The binder covered a largely helical surface of the target, a chorismate mutase from Actinoplanes, where exposed hydrophobic side chains lay among several arginines.

Target sequence: MSAETTTKMDQNTGAAEPLAAEEIRAIRERIDEIDQQIIDLWQERARLSQTVGKTRMASGGTRLVLSREREIVERFREALGPDGAQVALMILRAGRGPL

Starting minibinder sequence: SSEVADILERIRQIAISGNPSKETVERMARILFRIFDEFELSPEIEQRIFDLIIFLFDLLKEIEAEANQ

Modelled complex:
């Protein structure tokens, strides 16, 4: 049972109205869920990419395939803009693994 | 470190002024990835590396487009 509120300013959300504060909390909960999904997918992607890299090296190839790196960076940049290109570079490093 | 900064500046100069071959641009990109992977970098240096990699990728696109004309 939720309680009725009559607060002026919600310090956690910064909203001046109780209804707006409630809406912000609900949206933040969904954002937190999405953030966890992104983290999980990032970690899964890194693990899979490291497996591909190890397999490639075991067969005589190289850890870094520049044409593949370019494809992924461009895909992220096209979808998300310049910030996406930077995200791609970070996620690609995670995929090459520690060391 | 000043050694990484010197390398980044050399790569920038070649990319902007040197009219590098496709092979040279690819080699410079591989150097940037190695630095990014192997060194502990300040946020400033890290951003310069990102900017250069993206610039080099765009330069590769230009070189490839010219070859197809």
């Amino acid at each position: 049972m939720s309680a009725e509120t009559t607060t002026k300013m919600d310090q956690n959300t910064g909203a001046a109205e109780p209804l707006a504060a409630e809406e912000i909390r609900a949206i933040r909960e969904r954002i937190d869920e999405i953030d966890q999904q992104i983290i999980d997918l990032w970690q899964e992607r890194a693990r899979l990419s490291q497996t591909v890299g190890k397999t490639r090296m075991a067969s005589g190839g190289t850890r870094l395939v520049l044409s593949r790196e370019r494809e992924i960076v461009e895909r992220f940049r096209e979808a998300l803009g310049p910030d996406g290109a930077q995200v791609a570079l970070m996620i690609l490093r995670a995929g090459r693994g520690p060391l | 470190s000043s050694e990484v900064a010197d390398i980044l500046e050399r790569i920038r100069q070649i990319a902007i002024s040197g009219n590098p071959s496709k092979e040279t641009v690819e080699r410079m990109a591989r150097i940037l990835f190695r630095i990014f992977d192997e060194f502990e970098l300040s946020p400033e240096i890290e951003q310069r590396i990102f900017d250069l990699i993206i610039f080099l990728f765009d330069l590769l696109k230009e070189i490839e487009a010219e070859a197809n004309q």

The second and third helices of the 69-residue binder faced this surface. Its Phe33, Phe36, Phe50 and Phe57 lay against a patch including target Leu64, Leu66, Val73, Leu89 and Met90, while its acidic residues paired with target Arg70, Arg77, Arg93 and Arg96. All structures were computed, and every binding outcome was derived from them rather than measured. The starting design served as the first lead.

## Mutant 1: D37Q+D58E+E64R

In simulations, D37Q+D58E+E64R was predicted to bind far less favorably than the starting design. Binder Asp37, Asp58 and Glu64 had formed salt bridges with target Arg96, Arg77 and Arg70, respectively. The mutant could not be placed reliably, but neutralizing one acid and reversing the charge of another plausibly suited this basic surface poorly.

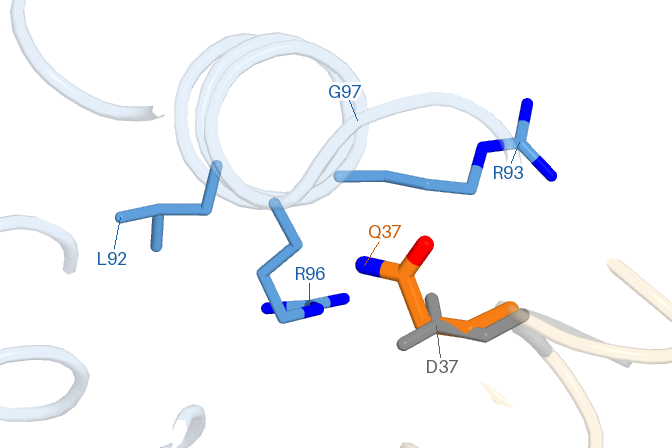
D37Q, overlaid on the earlier design's pose, near target Leu92, Arg93, Arg96 and Gly97, with the old side chain gray, the new one orange and target residues blue. Only one of the repeated predictions is pictured each time, with dashes for its possible hydrogen bonds; the text counts only contacts that most of the models share.

## Mutant 2: F50P+D58N

F50P+D58N was predicted to destabilize the complex. In the binder's third helix, Phe50 had rested on target Gln86, Leu89 and Met90, and Asp58 had paired with target Arg77. No trustworthy binding arrangement emerged. Proline tends to disrupt helices and asparagine lacks aspartate's charge, so either could have contributed.

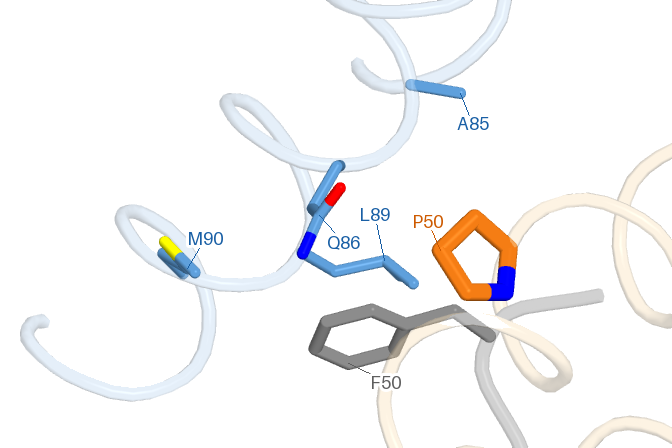
F50P beside target Ala85, Gln86, Leu89 and Met90.

## Mutant 3: F33L+R34E

With F33L+R34E, the binder was expected to grip the target far more tightly. In the second helix, Phe33 had touched target Leu64, Leu66 and Leu89, whereas the smaller leucine reached only Leu64. Neither residue at binder position 34 made a persistent contact, and binder Lys61 no longer sat near the like charge of target Arg77.

These contacts did not readily explain so large a gain. Replacing arginine with glutamate may have improved attraction to the basic surface, although the two substitutions were never separated. This mutant became the current lead.

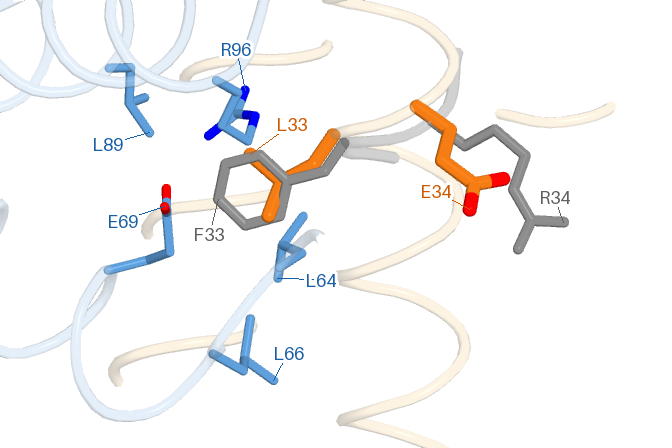
F33L+R34E with target Leu64, Leu66, Glu69, Leu89 and Arg96.

## Mutant 4: F57L

For F57L, the model expected binding to fall sharply. Phe57, in the third helix, had spanned target Leu66, Arg70 and Val73. Leucine kept the last two but lost Leu66, and binder Leu60 parted from Arg70. The broad ring apparently filled this site better than a smaller, branched side chain.

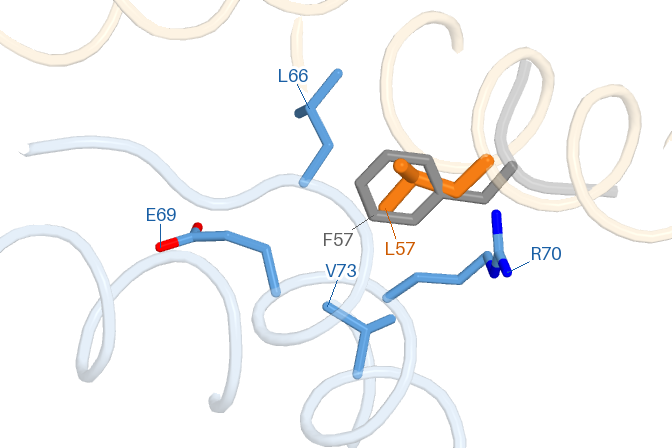
F57L among target Leu66, Glu69, Arg70 and Val73.

## Mutant 5: D37E+K61D

The modelled D37E+K61D mutant bound less favorably than the current lead, in which Asp37 bridged target Arg63 and Arg96. The longer Glu37 kept the Arg63 salt bridge and touched Arg93, but held Arg96 only through a backbone hydrogen bond and approached the acidic target Glu69.

Binder Lys61 had only grazed target Arg70 and Glu74; aspartate paired with the former but sat near the latter's negative charge. Binder Glu38 also paired with Arg63, while binder Ala29 left target Leu66. Repulsion and lost contacts may have outweighed the new pairs.

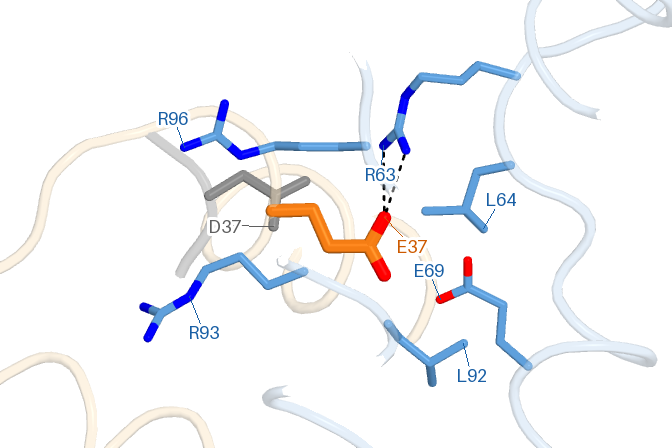
D37E with target Arg63, Leu64, Glu69, Leu92, Arg93 and Arg96.

## Mutant 6: D37M+I54D

D37M+I54D strongly destabilized the predicted complex. Binder Met37 lay against target Leu92 and Arg93, giving up both of aspartate's salt bridges. Binder position 54 exchanged a nonpolar contact with target Ala85 for a salt bridge to Arg77. Each substitution inverted the local chemistry, and the new contacts seemingly failed to compensate.

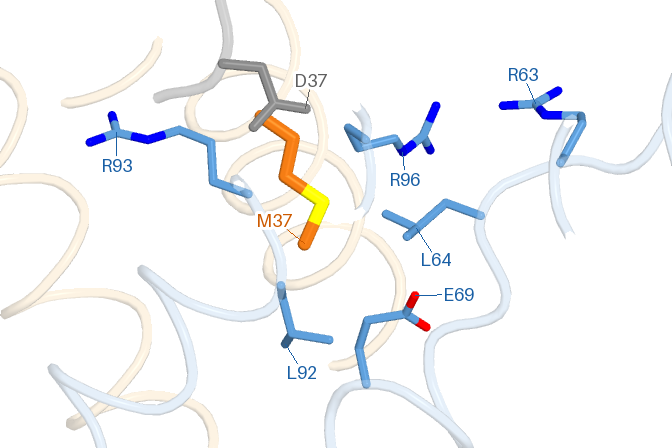
D37M near target Arg63, Leu64, Glu69, Leu92, Arg93 and Arg96.

## Mutant 7: E26D+E64D

Once E26D+E64D was introduced, the predicted grip stayed about as tight as before. Binder Asp26 still rested on target Leu66, and binder Asp64 still paired with target Arg70. Shortening both acids preserved their charge and partners, which probably explained the tolerance. The current lead was retained.

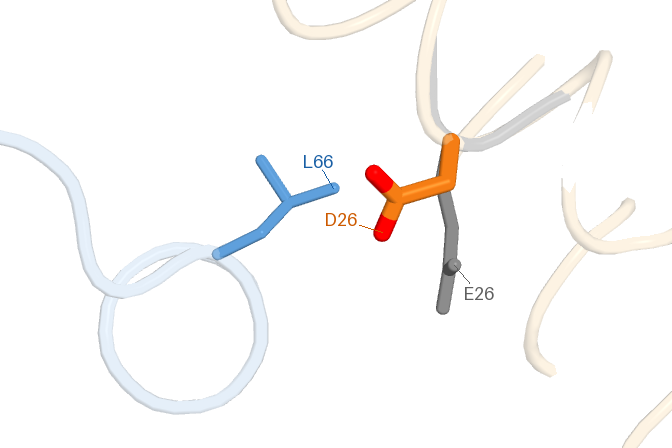
E26D next to target Leu66.

## Mutant 8: D37N+D58N+L60Y

For D37N+D58N+L60Y, computed binding dropped steeply. Binder Asp37 had paired with target Arg63 and Arg96, and binder Asp58 with Arg77, despite lying near Glu74. Binder Leu60 had touched target Arg70. The mutant's placement was too uncertain to assign contacts. Losing two charges was a plausible cause, though the bulkier tyrosine could also have interfered.

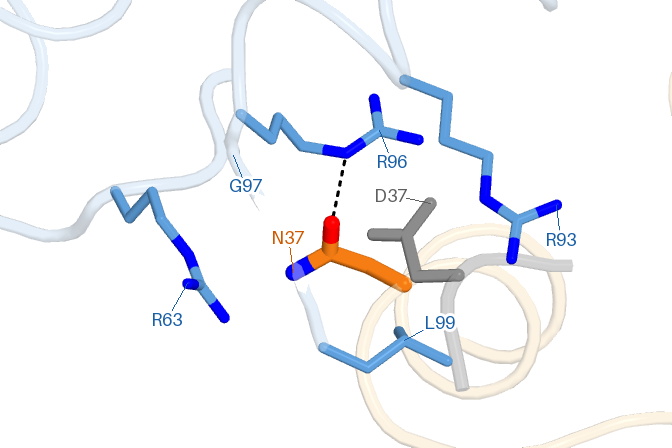
D37N with target Arg63, Arg93, Arg96, Gly97 and Leu99.

## Mutant 9: E26Y

In simulations, E26Y was expected to bind much less favorably than the current lead. Tyrosine kept glutamate's contact with target Leu66 and added a hydrogen bond to Arg70. However, binder Ala29 and Phe57 both lost Leu66, and binder Phe36 lost target Leu89. The large ring may have shifted the binder, trading distributed hydrophobic contact for one polar bond.

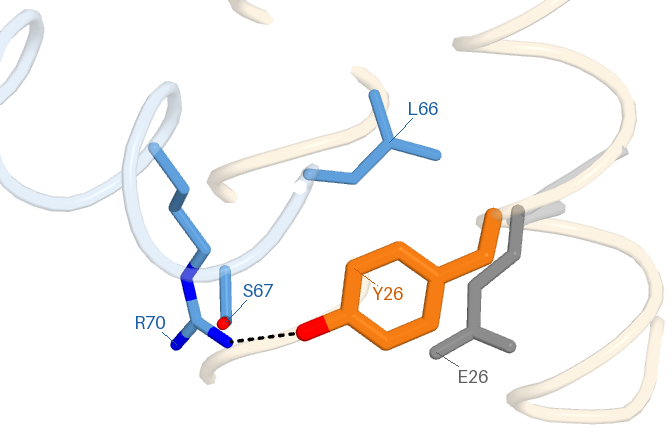
E26Y beside target Leu66, Ser67 and Arg70.

## Mutant 10: E46Q

E46Q was predicted to stabilize the complex. This position in the binder's third helix had paired with target Arg93 in the starting design, but by now Glu46 only brushed Met90 and Arg93, as did glutamine. The contacts therefore left the improvement unexplained. The substitution was carried forward in the current lead.

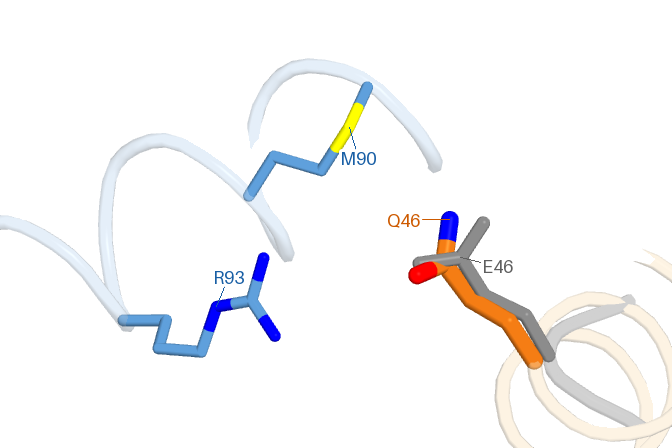
E46Q near target Met90 and Arg93.

## Mutant 11: E26R+F57L

With E26R+F57L, the expected grip was far looser. Binder Arg26 still touched target Leu66, and binder Leu57 kept phenylalanine's partners, target Leu66, Arg70 and Val73. Elsewhere, binder Gln47 lost its hydrogen bond to target Gln86, and binder Leu60 again left Arg70. F57L had already been unfavorable alone, so the effect of the added positive charge remained unclear.

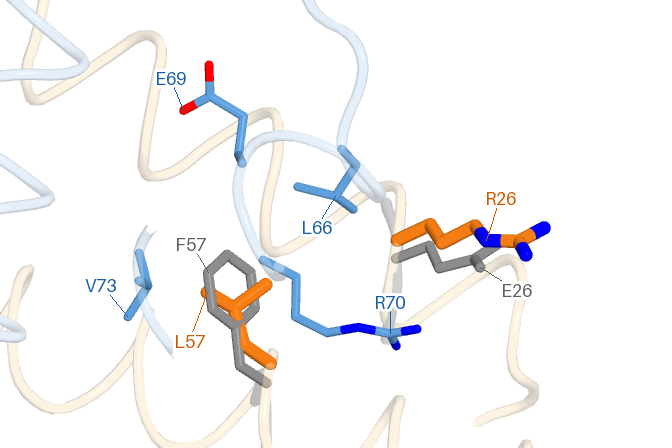
E26R+F57L with target Leu66, Glu69, Arg70 and Val73.

## Mutant 12: E26Q+D37E+F50Y

For E26Q+D37E+F50Y, the model expected a large fall in binding. Binder Gln26 stayed on target Leu66, although binder Ala29 left it. Binder Glu37 touched target Arg93 and Arg96, with a backbone hydrogen bond to the latter, but lost both salt bridges and again neared Glu69. Binder Tyr50 kept target Gln86 and Leu89 but lost Met90.

A new backbone hydrogen bond between binder Phe39 and target Arg93 apparently did not offset these losses. Together with mutant 5, this suggested that side-chain length mattered at position 37, as well as charge.

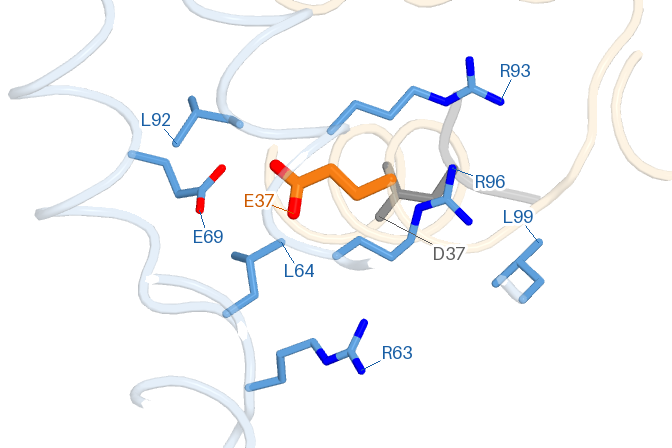
D37E among target Arg63, Leu64, Glu69, Leu92, Arg93, Arg96 and Leu99.

## Mutant 13: F39P+F50M+I53F

The F39P+F50M+I53F mutant was predicted to bind more favorably and became the current lead. Binder position 39, in a loop, made no lasting contact before or after. Flexible Met50 preserved phenylalanine's contacts with target Gln86, Leu89 and Met90, while binder Phe53 reached target Leu66 as well as Leu89, isoleucine's partner.

Binder Leu33 gained contact with target Glu69, and binder Glu34 paired with target Arg63 and touched Leu64. Binder Phe57 left Leu66, and binder Arg30 lost a hydrogen bond to the Leu64 backbone. The repacking may have improved the fit, but no single substitution could be credited.

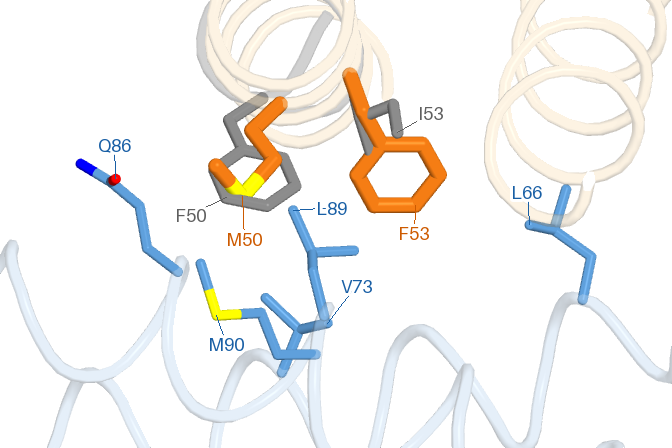
F50M+I53F against target Leu66, Val73, Gln86, Leu89 and Met90.

## Mutant 14: F57Q

F57Q destabilized the modelled complex. Binder Phe57 had by then covered target Arg70, Val73, Glu74 and Arg77. Glutamine engaged only Arg70, hydrogen-bonding to its side chain and backbone, while binder Asp37 gained packing against target Arg96. As with leucine, the result suggested a need for the ring's broad surface.

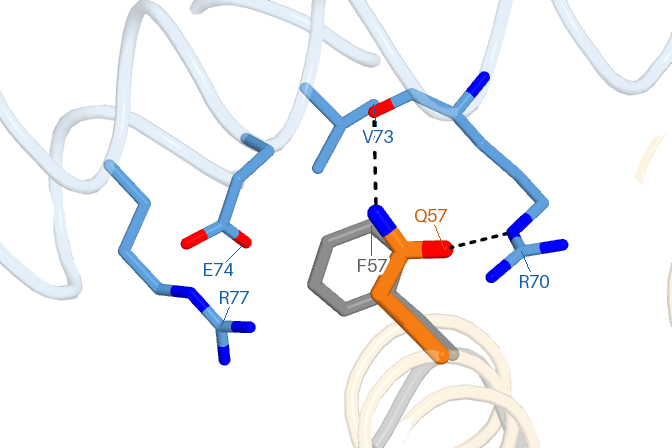
F57Q with target Arg70, Val73, Glu74 and Arg77.

## Mutant 15: D37S+M50I+E66R

After D37S+M50I+E66R, the binder was expected to hold the target more loosely. Binder Ser37 kept contact with target Leu99 but replaced the salt bridges with a hydrogen bond to Arg96. Binder Ile50 retained target Gln86 and Leu89 but lost Met90, and binder position 66 remained without a stable partner.

Binder Gln46 and Gln47 lost hydrogen bonds to target Arg93 and Gln86, respectively, and binder Phe53 left target Leu66. These losses probably outweighed a new backbone hydrogen bond between binder Glu38 and Arg93.

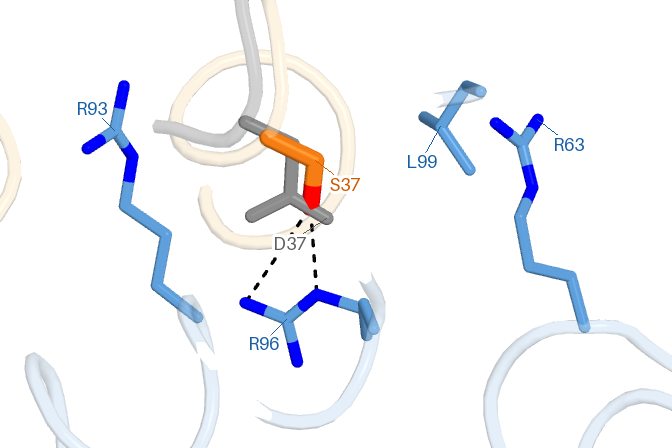
D37S near target Arg63, Arg93, Arg96 and Leu99.

## Mutant 16: F36Y+Q47L

For F36Y+Q47L, predicted binding fell markedly. Binder Tyr36 kept phenylalanine's contacts with target Leu89 and Arg93, including the backbone hydrogen bond, but lost Met90. Binder Leu47 could not replace glutamine's hydrogen bond to target Gln86. Binder Phe57 regained target Leu66, yet binder Leu33 left Glu69, and binder Glu34 left Arg63 and Leu64. Either a hydroxyl at a nonpolar site or the missing amide could have unsettled the interface.

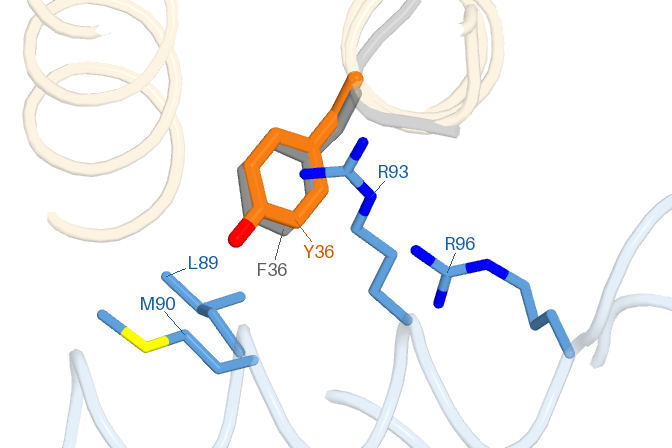
F36Y beside target Leu89, Met90, Arg93 and Arg96.

## Mutant 17: M50D

In simulations, M50D was predicted to bind far less favorably than the current lead. Aspartate kept target Leu89 and formed a salt bridge with Arg93, but lost Gln86 and Met90. Binder Leu33 gained target Leu66, and binder Phe36 gained Leu92 and a backbone hydrogen bond to Arg96. Meanwhile, binder Glu26 left Leu66, and binder Glu34 left Arg63 and Leu64. A short, charged side chain appeared to suit this hydrophobic site poorly, even with an arginine available.

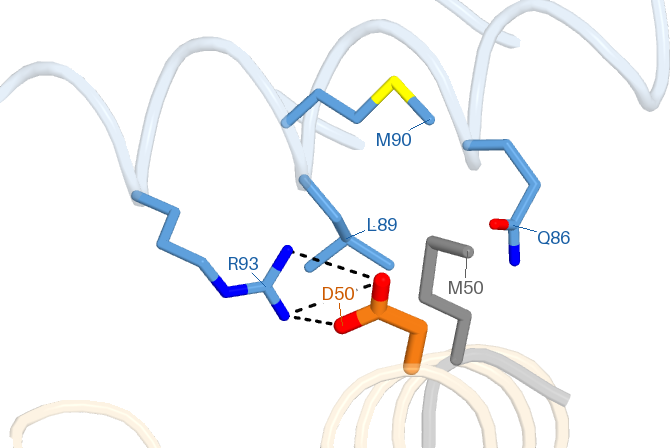
M50D with target Gln86, Leu89, Met90 and Arg93.

## Final design and target preferences

Mutant 13 was the best design overall, carrying F33L+R34E+F39P+E46Q+F50M+I53F. Its interface was modelled with confidence, and it was predicted to bind far better than the starting design.

Final sequence: SSEVADILERIRQIAISGNPSKETVERMARILLEIFDEPELSPEIQQRIMDLFIFLFDLLKEIEAEANQ

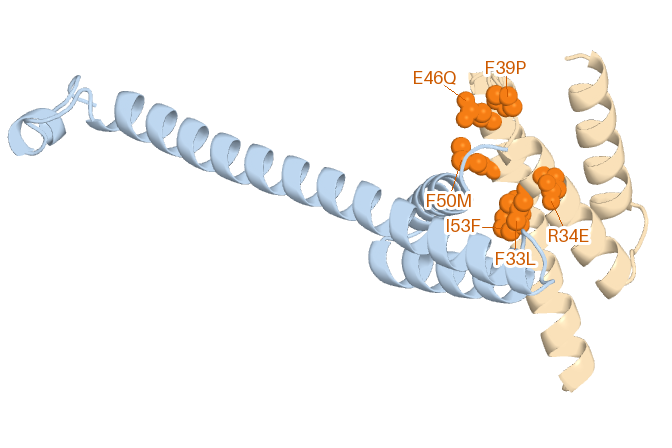
The final complex, with the target pale blue, the binder pale orange and side chains differing from the start as orange spheres.

The predictions favored a hydrophobic center, with binder Phe36 and Met50 covering target Leu89 and Met90, Phe53 spanning Leu66 and Leu89, Ile54 on Ala85, and Leu33 on Leu64. Position 57 favored phenylalanine over leucine or glutamine. Position 50 accommodated methionine or phenylalanine, both of which reached Met90.

Around this center, the favored designs matched the target's arginines with acids: binder Glu34 with Arg63, Asp37 with Arg63 and Arg96, Asp58 with Arg77, and Glu64 with Arg70. Aspartate was tolerated at positions 26 and 64. Neutral glutamine was preferred at position 46 and finally hydrogen-bonded to target Arg93, beside binder Gln47 on Gln86.

The predictions argued against tyrosine at position 26 and aspartate at position 50. Every mutant replacing Asp37 also fared worse, although each carried other substitutions. Above all, the predictions disfavored gaining a hydrogen bond or salt bridge at the expense of hydrophobic packing.